An isoleucine on a strand of the bacterial chemotaxis protein CheW offered its branched side chain to several parts of a 66-residue minibinder at once. Around it, the site extended over neighbouring strands, a proline-containing loop and a hydrophobic stretch of helix. All structures here were modelled, and every effect on binding is a prediction drawn from them rather than a measurement.

The target sequence was: MEETQPFKSDRILEEIRKRKSQDQDTQQEEEQVKLVVFTLEDHYYALKGGDVKEILTVQKISRVPGTPEFMLGIINVRGDIQSVIDINLFMGLPSTQTSPDSRIVIAENNGVRSGILVDRVQDVLDMPGNAIQQPISTLKDSIRYFVAGEFAYRHHNVTLLDAGKLFEKMTENL

The starting binder was: SKEKERRKREYKKKFKQVVLNIIEEYYGKLDVSDDVVEEIVLEVARTLIPFVYVQYLRELERIENQ

Modelled complex:
């Protein structure tokens, strides 16, 4: 039997393949999700940080006549013009009152961008994706549509909202 | 009807003024004709604040259907 040595490149490739097989047994790190945690009427909500472009202090919001109650108006951000909405009615809450703690969270999803008025931004944090649980089935159907998950934050239950579905709802009233 | 056209015209004027005021706060007063101003206002609305632009179209339709 003739024993021929494979090319060095073949042996190197085989060793790389063996190492890659062994690395498949390595425990995978849990993916981190960046979250922006905010409040509406003492309730805790979040958006994915990937959907959040900017967080602003409240400036003058120019009302646009003939728009629905959720449409607060428009603002100018360094020459860029943005709509600002109040999502409280979508969450079954009374309309927002502004305060010095209020913020405008500029969110974008699927090429659509709008500001969302919130009562306070509590934190910006990273969390393992597996810490985000499916929403509790007792949520009202109308609210559940906007909910992407739930998680615990400093002994509060936080509702993770889907920015895309919030913005989709804005166009349904058209 | 003349009443519907008057209401639409008044609404368009109010909408234009709100958007124009925001534009002019940043860029300064536009020294162009009224037709060019309206074109700029509508283009800004369509491209930068499309949710607001869609509401504008909806309100015009609501007035027409009354």
């Amino acid at each position: 039997m003739e024993e021929t040595q494979p090319f060095k490149s073949d042996r190197i490739l085989e060793e790389i393949r063996k190492r890659k097989s062994q690395d498949q047994d390595t425990q995978q790190e849990e993916e981190q999700v960046k979250l922006v945690v905010f409040t509406l009427e003492d309730h805790y909500y979040a958006l994915k940080g990937g959907d959040v472009k900017e967080i602003l202090t409240v400036q003058k919001i120019s009302r646009v006549p003939g728009t629905p109650e959720f449409m607060l108006g428009i603002i100018n951000v360094r020459g860029d013009i943005q709509s600002v909405i109040d999502i409280n009615l979508f969450m079954g809450l009374p309309s927002t009152q502004t305060s010095p703690d209020s913020r405008i969270v500029i969110a974008e999803n699927n090429g659509v961008r709008s500001g969302i008025l919130v009562d306070r931004v509590q934190d910006v944090l990273d969390m393992p994706g597996n810490a985000i649980q499916q929403p509790i089935s007792t949520l009202k159907d109308s609210i559940r549509y906007f909910v992407a998950g739930e998680f615990a934050y400093r002994h509060h239950n936080v509702t993770l909202l889907d920015a895309g579905k919030l913005f989709e709802k804005m166009t349904e009233n058209l | 009807s003349k009443e519907k056209e008057r209401r639409k015209r008044e609404y368009k004027k109010k909408f234009k003024q709100v958007v124009l005021n925001i534009i002019e706060e940043y860029y300064g007063k536009l020294d162009v004709s009224d037709d060019v101003v309206e074109e700029i206002v509508l283009e800004v609305a369509r491209t930068l604040i499309p949710f607001v632009y869609v509401q504008y179209l909806r309100e015009l339709e609501r007035i027409e259907n009354q």

That isoleucine, Ile81 of CheW, lay against binder residues Ile22 in the first helix, Leu48 in the second and Ile49 in the following loop. The binder's first helix also reached the target loop around Pro65, while its third helix covered the target's Met71, Phe167 and Met170. Each step was compared with the working design, the best variant up to that point.

The first step, Tyr26Asp in the binder's first helix, left predicted binding about the same. The tyrosine had rested on the target's Arg78 and Gly79. Aspartate gave up Arg78 but formed hydrogen bonds to Asn76 and the Gly79 backbone, apparently an even exchange of packing for polar contacts. Tyrosine was retained.

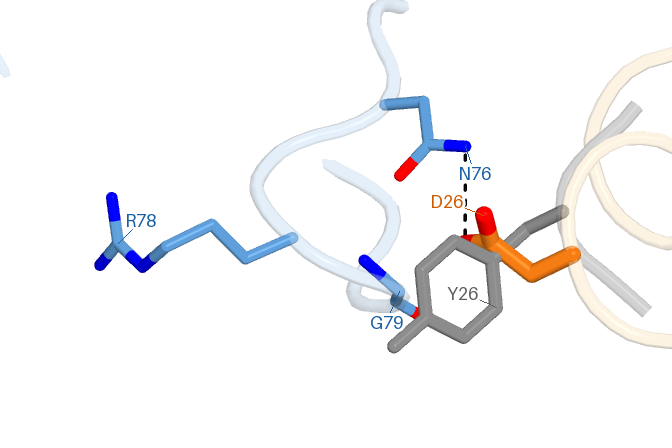
Tyr26Asp is shown with the old side chain in gray, the new one in orange and target residues Asn76, Arg78 and Gly79 in blue. Dashes in these pictures mark polar contacts in a single prediction; the text goes by what most predictions agree on, which may be fewer bonds.

Leu48Gln, in the second helix, had a large positive predicted effect. Leucine had simply leaned on the target's Ile81, whereas glutamine hydrogen-bonded to its backbone, and binder Val44 now packed against it too. An amide can satisfy an exposed backbone group on a strand as a hydrocarbon cannot, which probably explained the gain. Gln48 entered the working design.

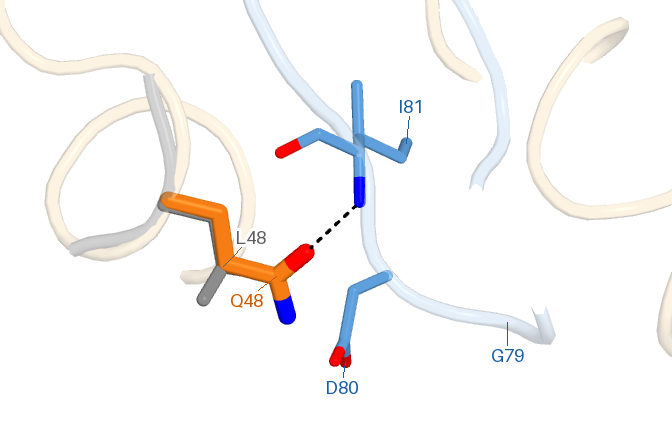
Leu48Gln is shown beside target residues Gly79, Asp80 and Ile81.

Val18Ser and Ile49Leu together made predicted binding much weaker. Val18, in the first helix, had touched the target's Ile74, and Ile49 had nestled among Ile74, Ile81, Gln82 and Ser83. The variant could not be placed reliably on CheW, so its contacts could not show which mutation was responsible. Neither was kept.

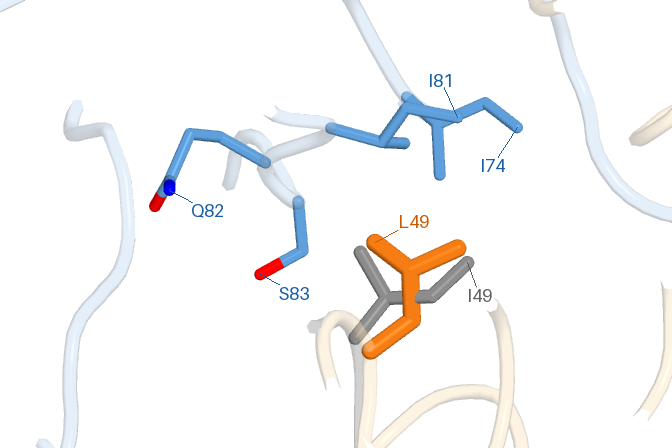
Ile49Leu is shown with target residues Ile74, Ile81, Gln82 and Ser83.

With Ile49Ser alone, the design was expected to be a much weaker binder. Serine still reached the target's Ile81 but lost Ile74, Gln82 and Ser83, and a new hydrogen bond from binder Gln48 to target Asp80 did not compensate. A small polar side chain probably left this hollow underfilled, and isoleucine stayed.

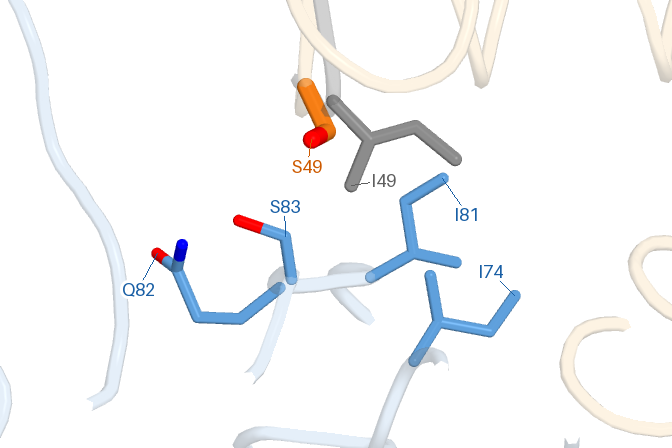
Ile49Ser is shown against target residues Ile74, Ile81, Gln82 and Ser83.

The predicted effect of Tyr11Ile, in the first helix, was strongly negative. Tyrosine had lain on the target's Pro65 and hydrogen-bonded to its backbone. Isoleucine made no lasting contact, although binder Lys14 now met the proline. The shorter, branched side chain seemed unable to reach the loop, and it was rejected.

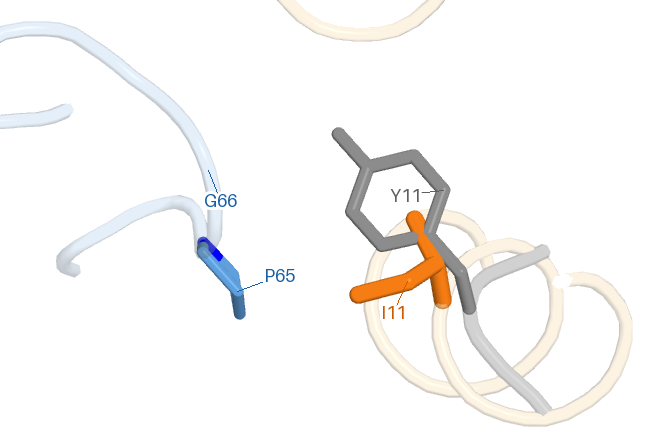
Tyr11Ile is shown near target residues Pro65 and Gly66.

Val18Asp gave much weaker predicted binding and was discarded. Valine had made a hydrophobic contact with the target's Ile74, and no dependable arrangement of the complex emerged with aspartate. The cost of stripping water from a carboxylate beside a nonpolar side chain offered a plausible reason.

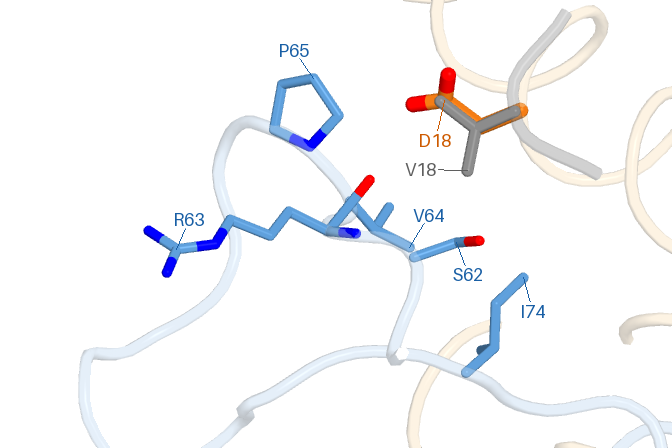
Val18Asp is shown with target residues Ser62, Arg63, Val64, Pro65 and Ile74.

Predicted binding was essentially unchanged by Tyr11Phe. Phenylalanine lost the hydrogen bond to the target's Pro65 backbone but lay across Pro65 and Gly66. Set beside the isoleucine variant, this suggested that an aromatic ring against the proline mattered more than the hydroxyl. The working design kept tyrosine.

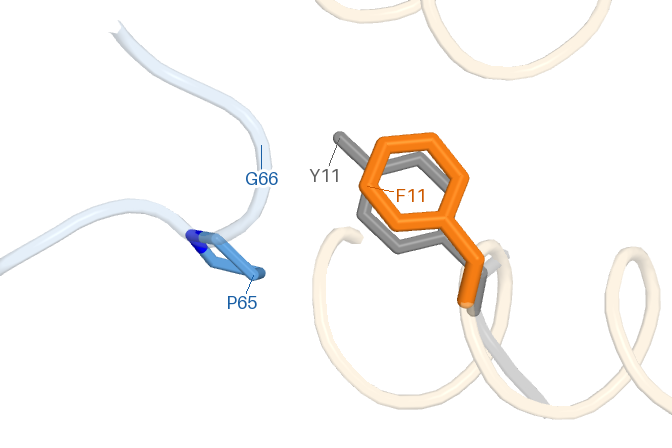
Tyr11Phe is shown beside target residues Pro65 and Gly66.

The next step combined Val18Ser with Arg58Lys, and predicted binding was weaker. Serine only grazed the target's Arg63, Pro65 and Ile74, in place of valine's packing on Ile74. In the third helix, lysine stayed against target Leu174 but exchanged arginine's hydrogen bond to the Asn173 backbone for one to that of Glu172. This step alone could not apportion the loss, and both mutations were dropped.

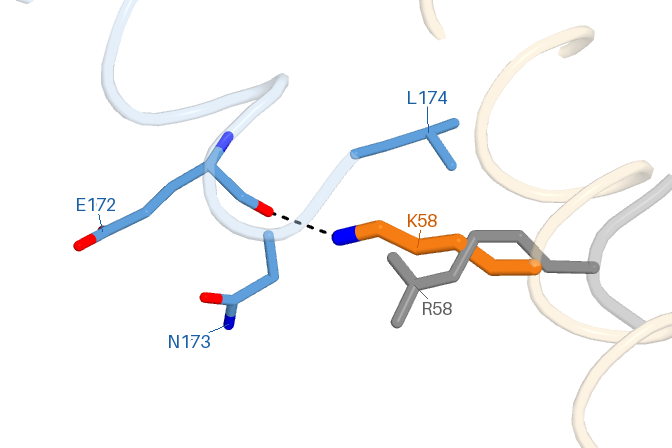
Arg58Lys is shown with target residues Glu172, Asn173 and Leu174.

Glu25Lys with Phe51Trp had a negative predicted effect. Glu25, in the first helix, had brushed the target's Lys60, while the like-charged lysine found no stable partner. In the third helix, Phe51 had sat against target Val112, Phe167, Met170 and Thr171. Tryptophan kept Met170 but shifted to Phe70, Met71, Ser83 and Ile85, with a hydrogen bond to Ser83. Either charge repulsion or the displaced larger ring could have been at fault, and the pair was set aside.

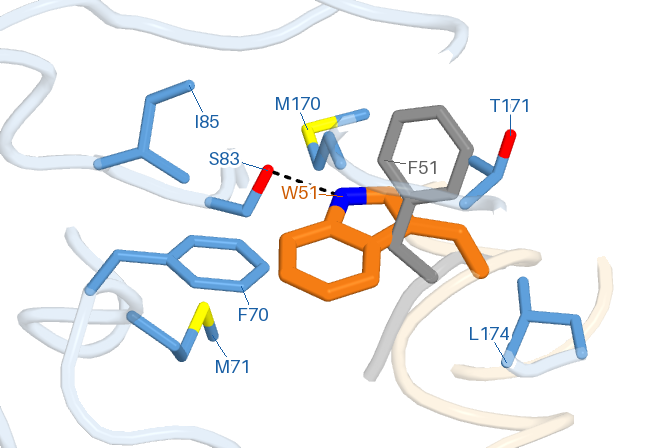
Phe51Trp is shown among target residues including Phe70, Met71, Ser83, Ile85 and Met170.

Phe51Tyr was predicted to be neutral. The ring remained on the target's Val112, Met170 and Thr171, though no longer on Phe167, and the added hydroxyl gained no hydrogen bond to CheW. The patch appeared to tolerate a ring of similar size, and the mutation was not adopted.

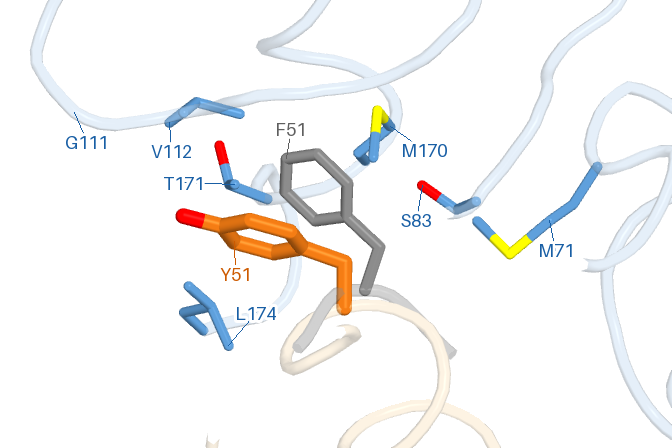
Phe51Tyr is shown among target residues including Val112, Met170 and Thr171.

On its own, Arg58Lys made no appreciable difference to predicted binding, and arginine stayed. Lysine touched the target's Asn173 but lacked arginine's backbone hydrogen bond there and its contact with Leu174. This result pointed to Val18Ser as the likely cause of the loss when the two were combined.

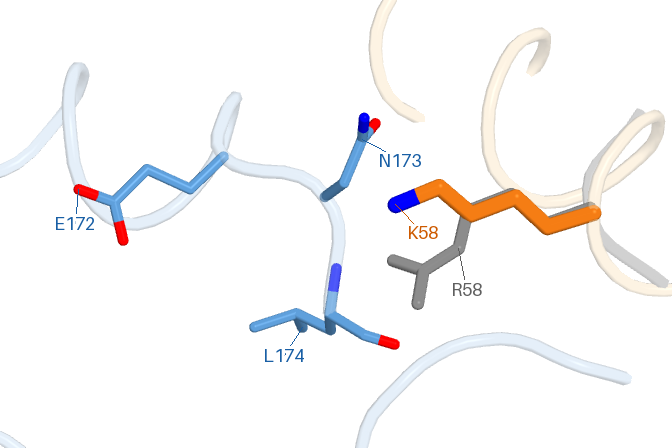
Arg58Lys is shown beside target residues Glu172, Asn173 and Leu174.

Arg58Asn likewise left predicted binding where it was. The shorter, uncharged asparagine scarcely reached the target's Asn173 and Leu174, so neither the charge nor the contacts of arginine seemed to contribute much at this end of CheW. The working design was unaltered.

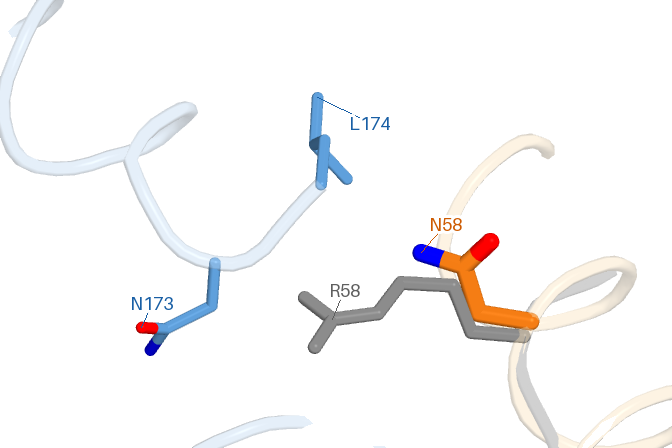
Arg58Asn is shown near target residues Asn173 and Leu174.

The Phe51Ile variant was expected to be a stronger binder. Isoleucine preserved the ring's contacts with target Val112, Phe167, Met170 and Thr171 and added Met71. Nearby, binder Val54 met Thr171, and binder Gln55 hydrogen-bonded to the Met170 backbone. A compact, branched side chain may have let the third helix settle more snugly than the aromatic rings did. Ile51 was carried forward.

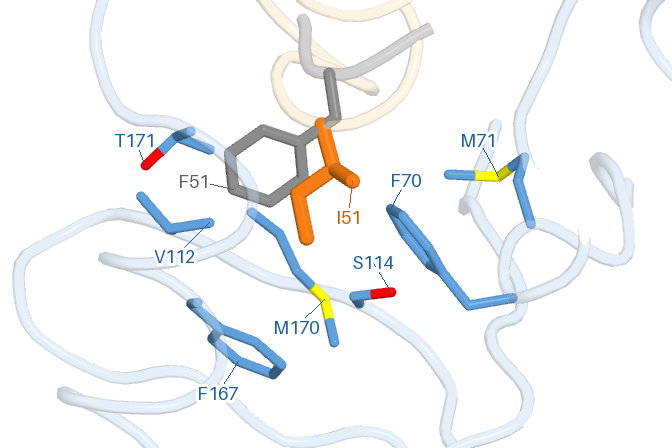
Phe51Ile is shown among target residues including Met71, Val112, Phe167, Met170 and Thr171.

Val44Tyr and Val54Leu, introduced together, had a large negative predicted effect. The valines had rested on the target's Ile81 and Thr171, respectively, and the variant yielded no trustworthy bound structure. Both replacements were larger, so crowding was possible at either position, but the cause remained unresolved. Both valines were retained.

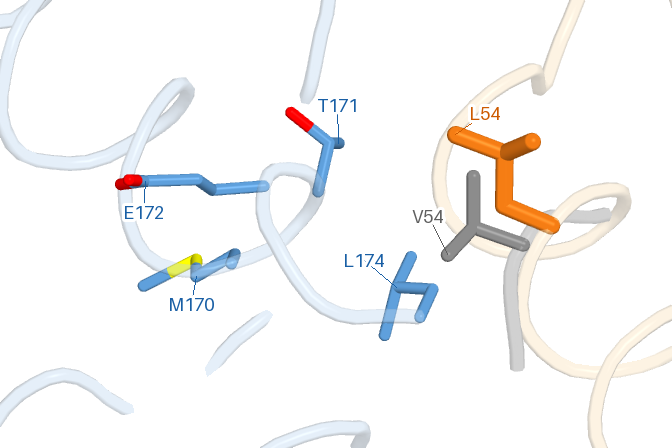
Val54Leu is shown with target residues Met170, Thr171, Glu172 and Leu174.

Predicted binding was weaker with Tyr11Gln and Glu59Arg. Glutamine preserved the hydrogen bond to the target's Pro65 backbone but lost the packing on Pro65 and Gly66, while arginine, in the third helix, touched Gly66 as glutamate had. The result fitted a need for a ring at position 11, although the charge reversal could also have contributed. Neither mutation was taken further.

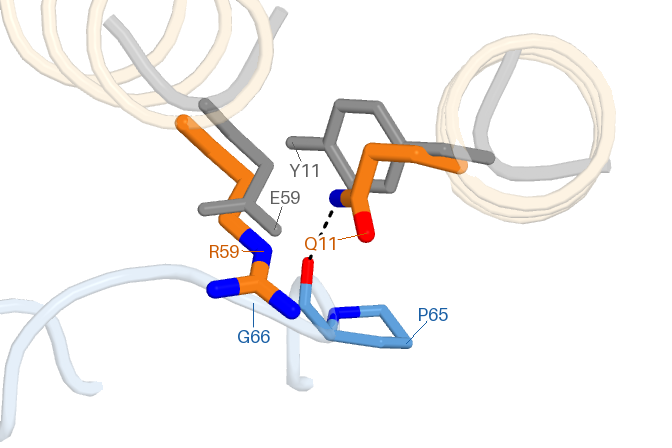
Tyr11Gln and Glu59Arg are shown around target residues Pro65 and Gly66.

Pairing Tyr11Phe with Glu59Asp produced a design expected to bind much more weakly, and it was rejected. Tyr11 had covered the target's Pro65 and Gly66, with Glu59 also on Gly66, but the variant's position on CheW was uncertain. Since Tyr11Phe had been neutral in an earlier working design, suspicion fell on the shorter aspartate or on the combination, without proof of either.

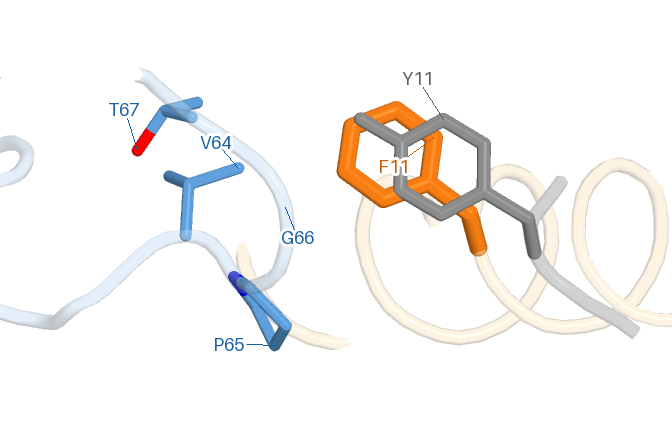
Tyr11Phe is shown with target residues Val64, Pro65, Gly66 and Thr67.

Ile22Leu with Gln55Leu had a positive predicted effect, and both joined the working design. Leu22 kept the target's Ile74, Ile75 and Ile81 and a backbone hydrogen bond to Asn76, while trading packing on Asn76 for Ser62. Leu55 gave up the hydrogen bond to target Met170, stayed on Thr67 and Pro68, and gained Phe70 and Met71. Broader hydrophobic coverage was a reasonable explanation, though neither mutation was tested alone.

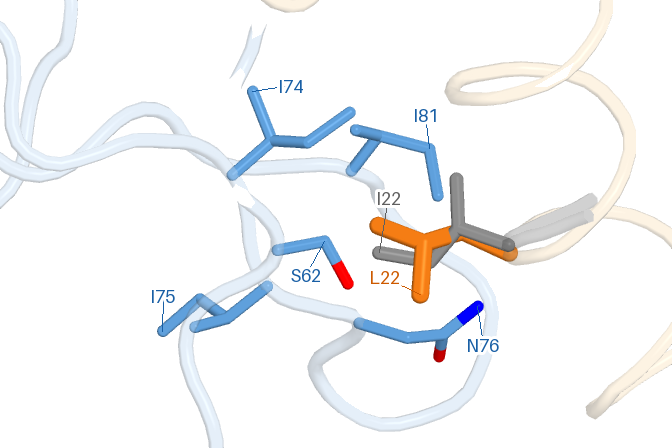
Ile22Leu is shown against target residues Ser62, Ile74, Ile75, Asn76 and Ile81.

The best design of the series carried Ile22Leu, Leu48Gln, Phe51Ile and Gln55Leu. Its interface was modelled with confidence, and its predicted binding was much stronger than that of the starting binder.

Its sequence was: SKEKERRKREYKKKFKQVVLNLIEEYYGKLDVSDDVVEEIVLEVARTQIPIVYVLYLRELERIENQ

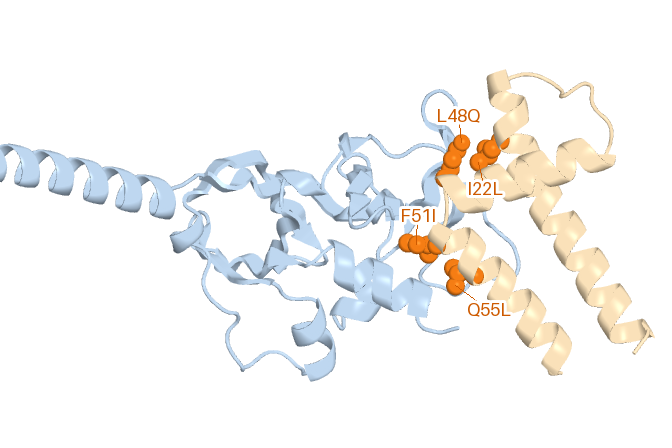
The whole final complex is shown with the target in pale blue, the binder in pale orange and the side chains that differ from the start as orange spheres.

Overall, the predictions favored a largely hydrophobic interface with a well-placed polar contact, the hydrogen bond from binder Gln48 to the backbone of target Ile81. Around the target's Ile74 and Ile81, they favored aliphatic binder residues, namely Val18, Leu22, Val44 and Ile49. The target's Pro65 was best served by an aromatic ring at binder position 11. The patch around its Met71, Phe167 and Met170 preferred isoleucine to a ring at position 51, with leucine nearby at 55, supported only jointly with Leu22. Binder positions 26 and 58 tolerated the replacements tried.

The predictions argued against small polar or charged residues at binder position 18, serine at 49 and loss of the ring at 11. More tentatively, because these were tested only in pairs, they also disfavored added bulk at 44, 51 and 54, leucine at 49, and replacement of the glutamates at 25 and 59.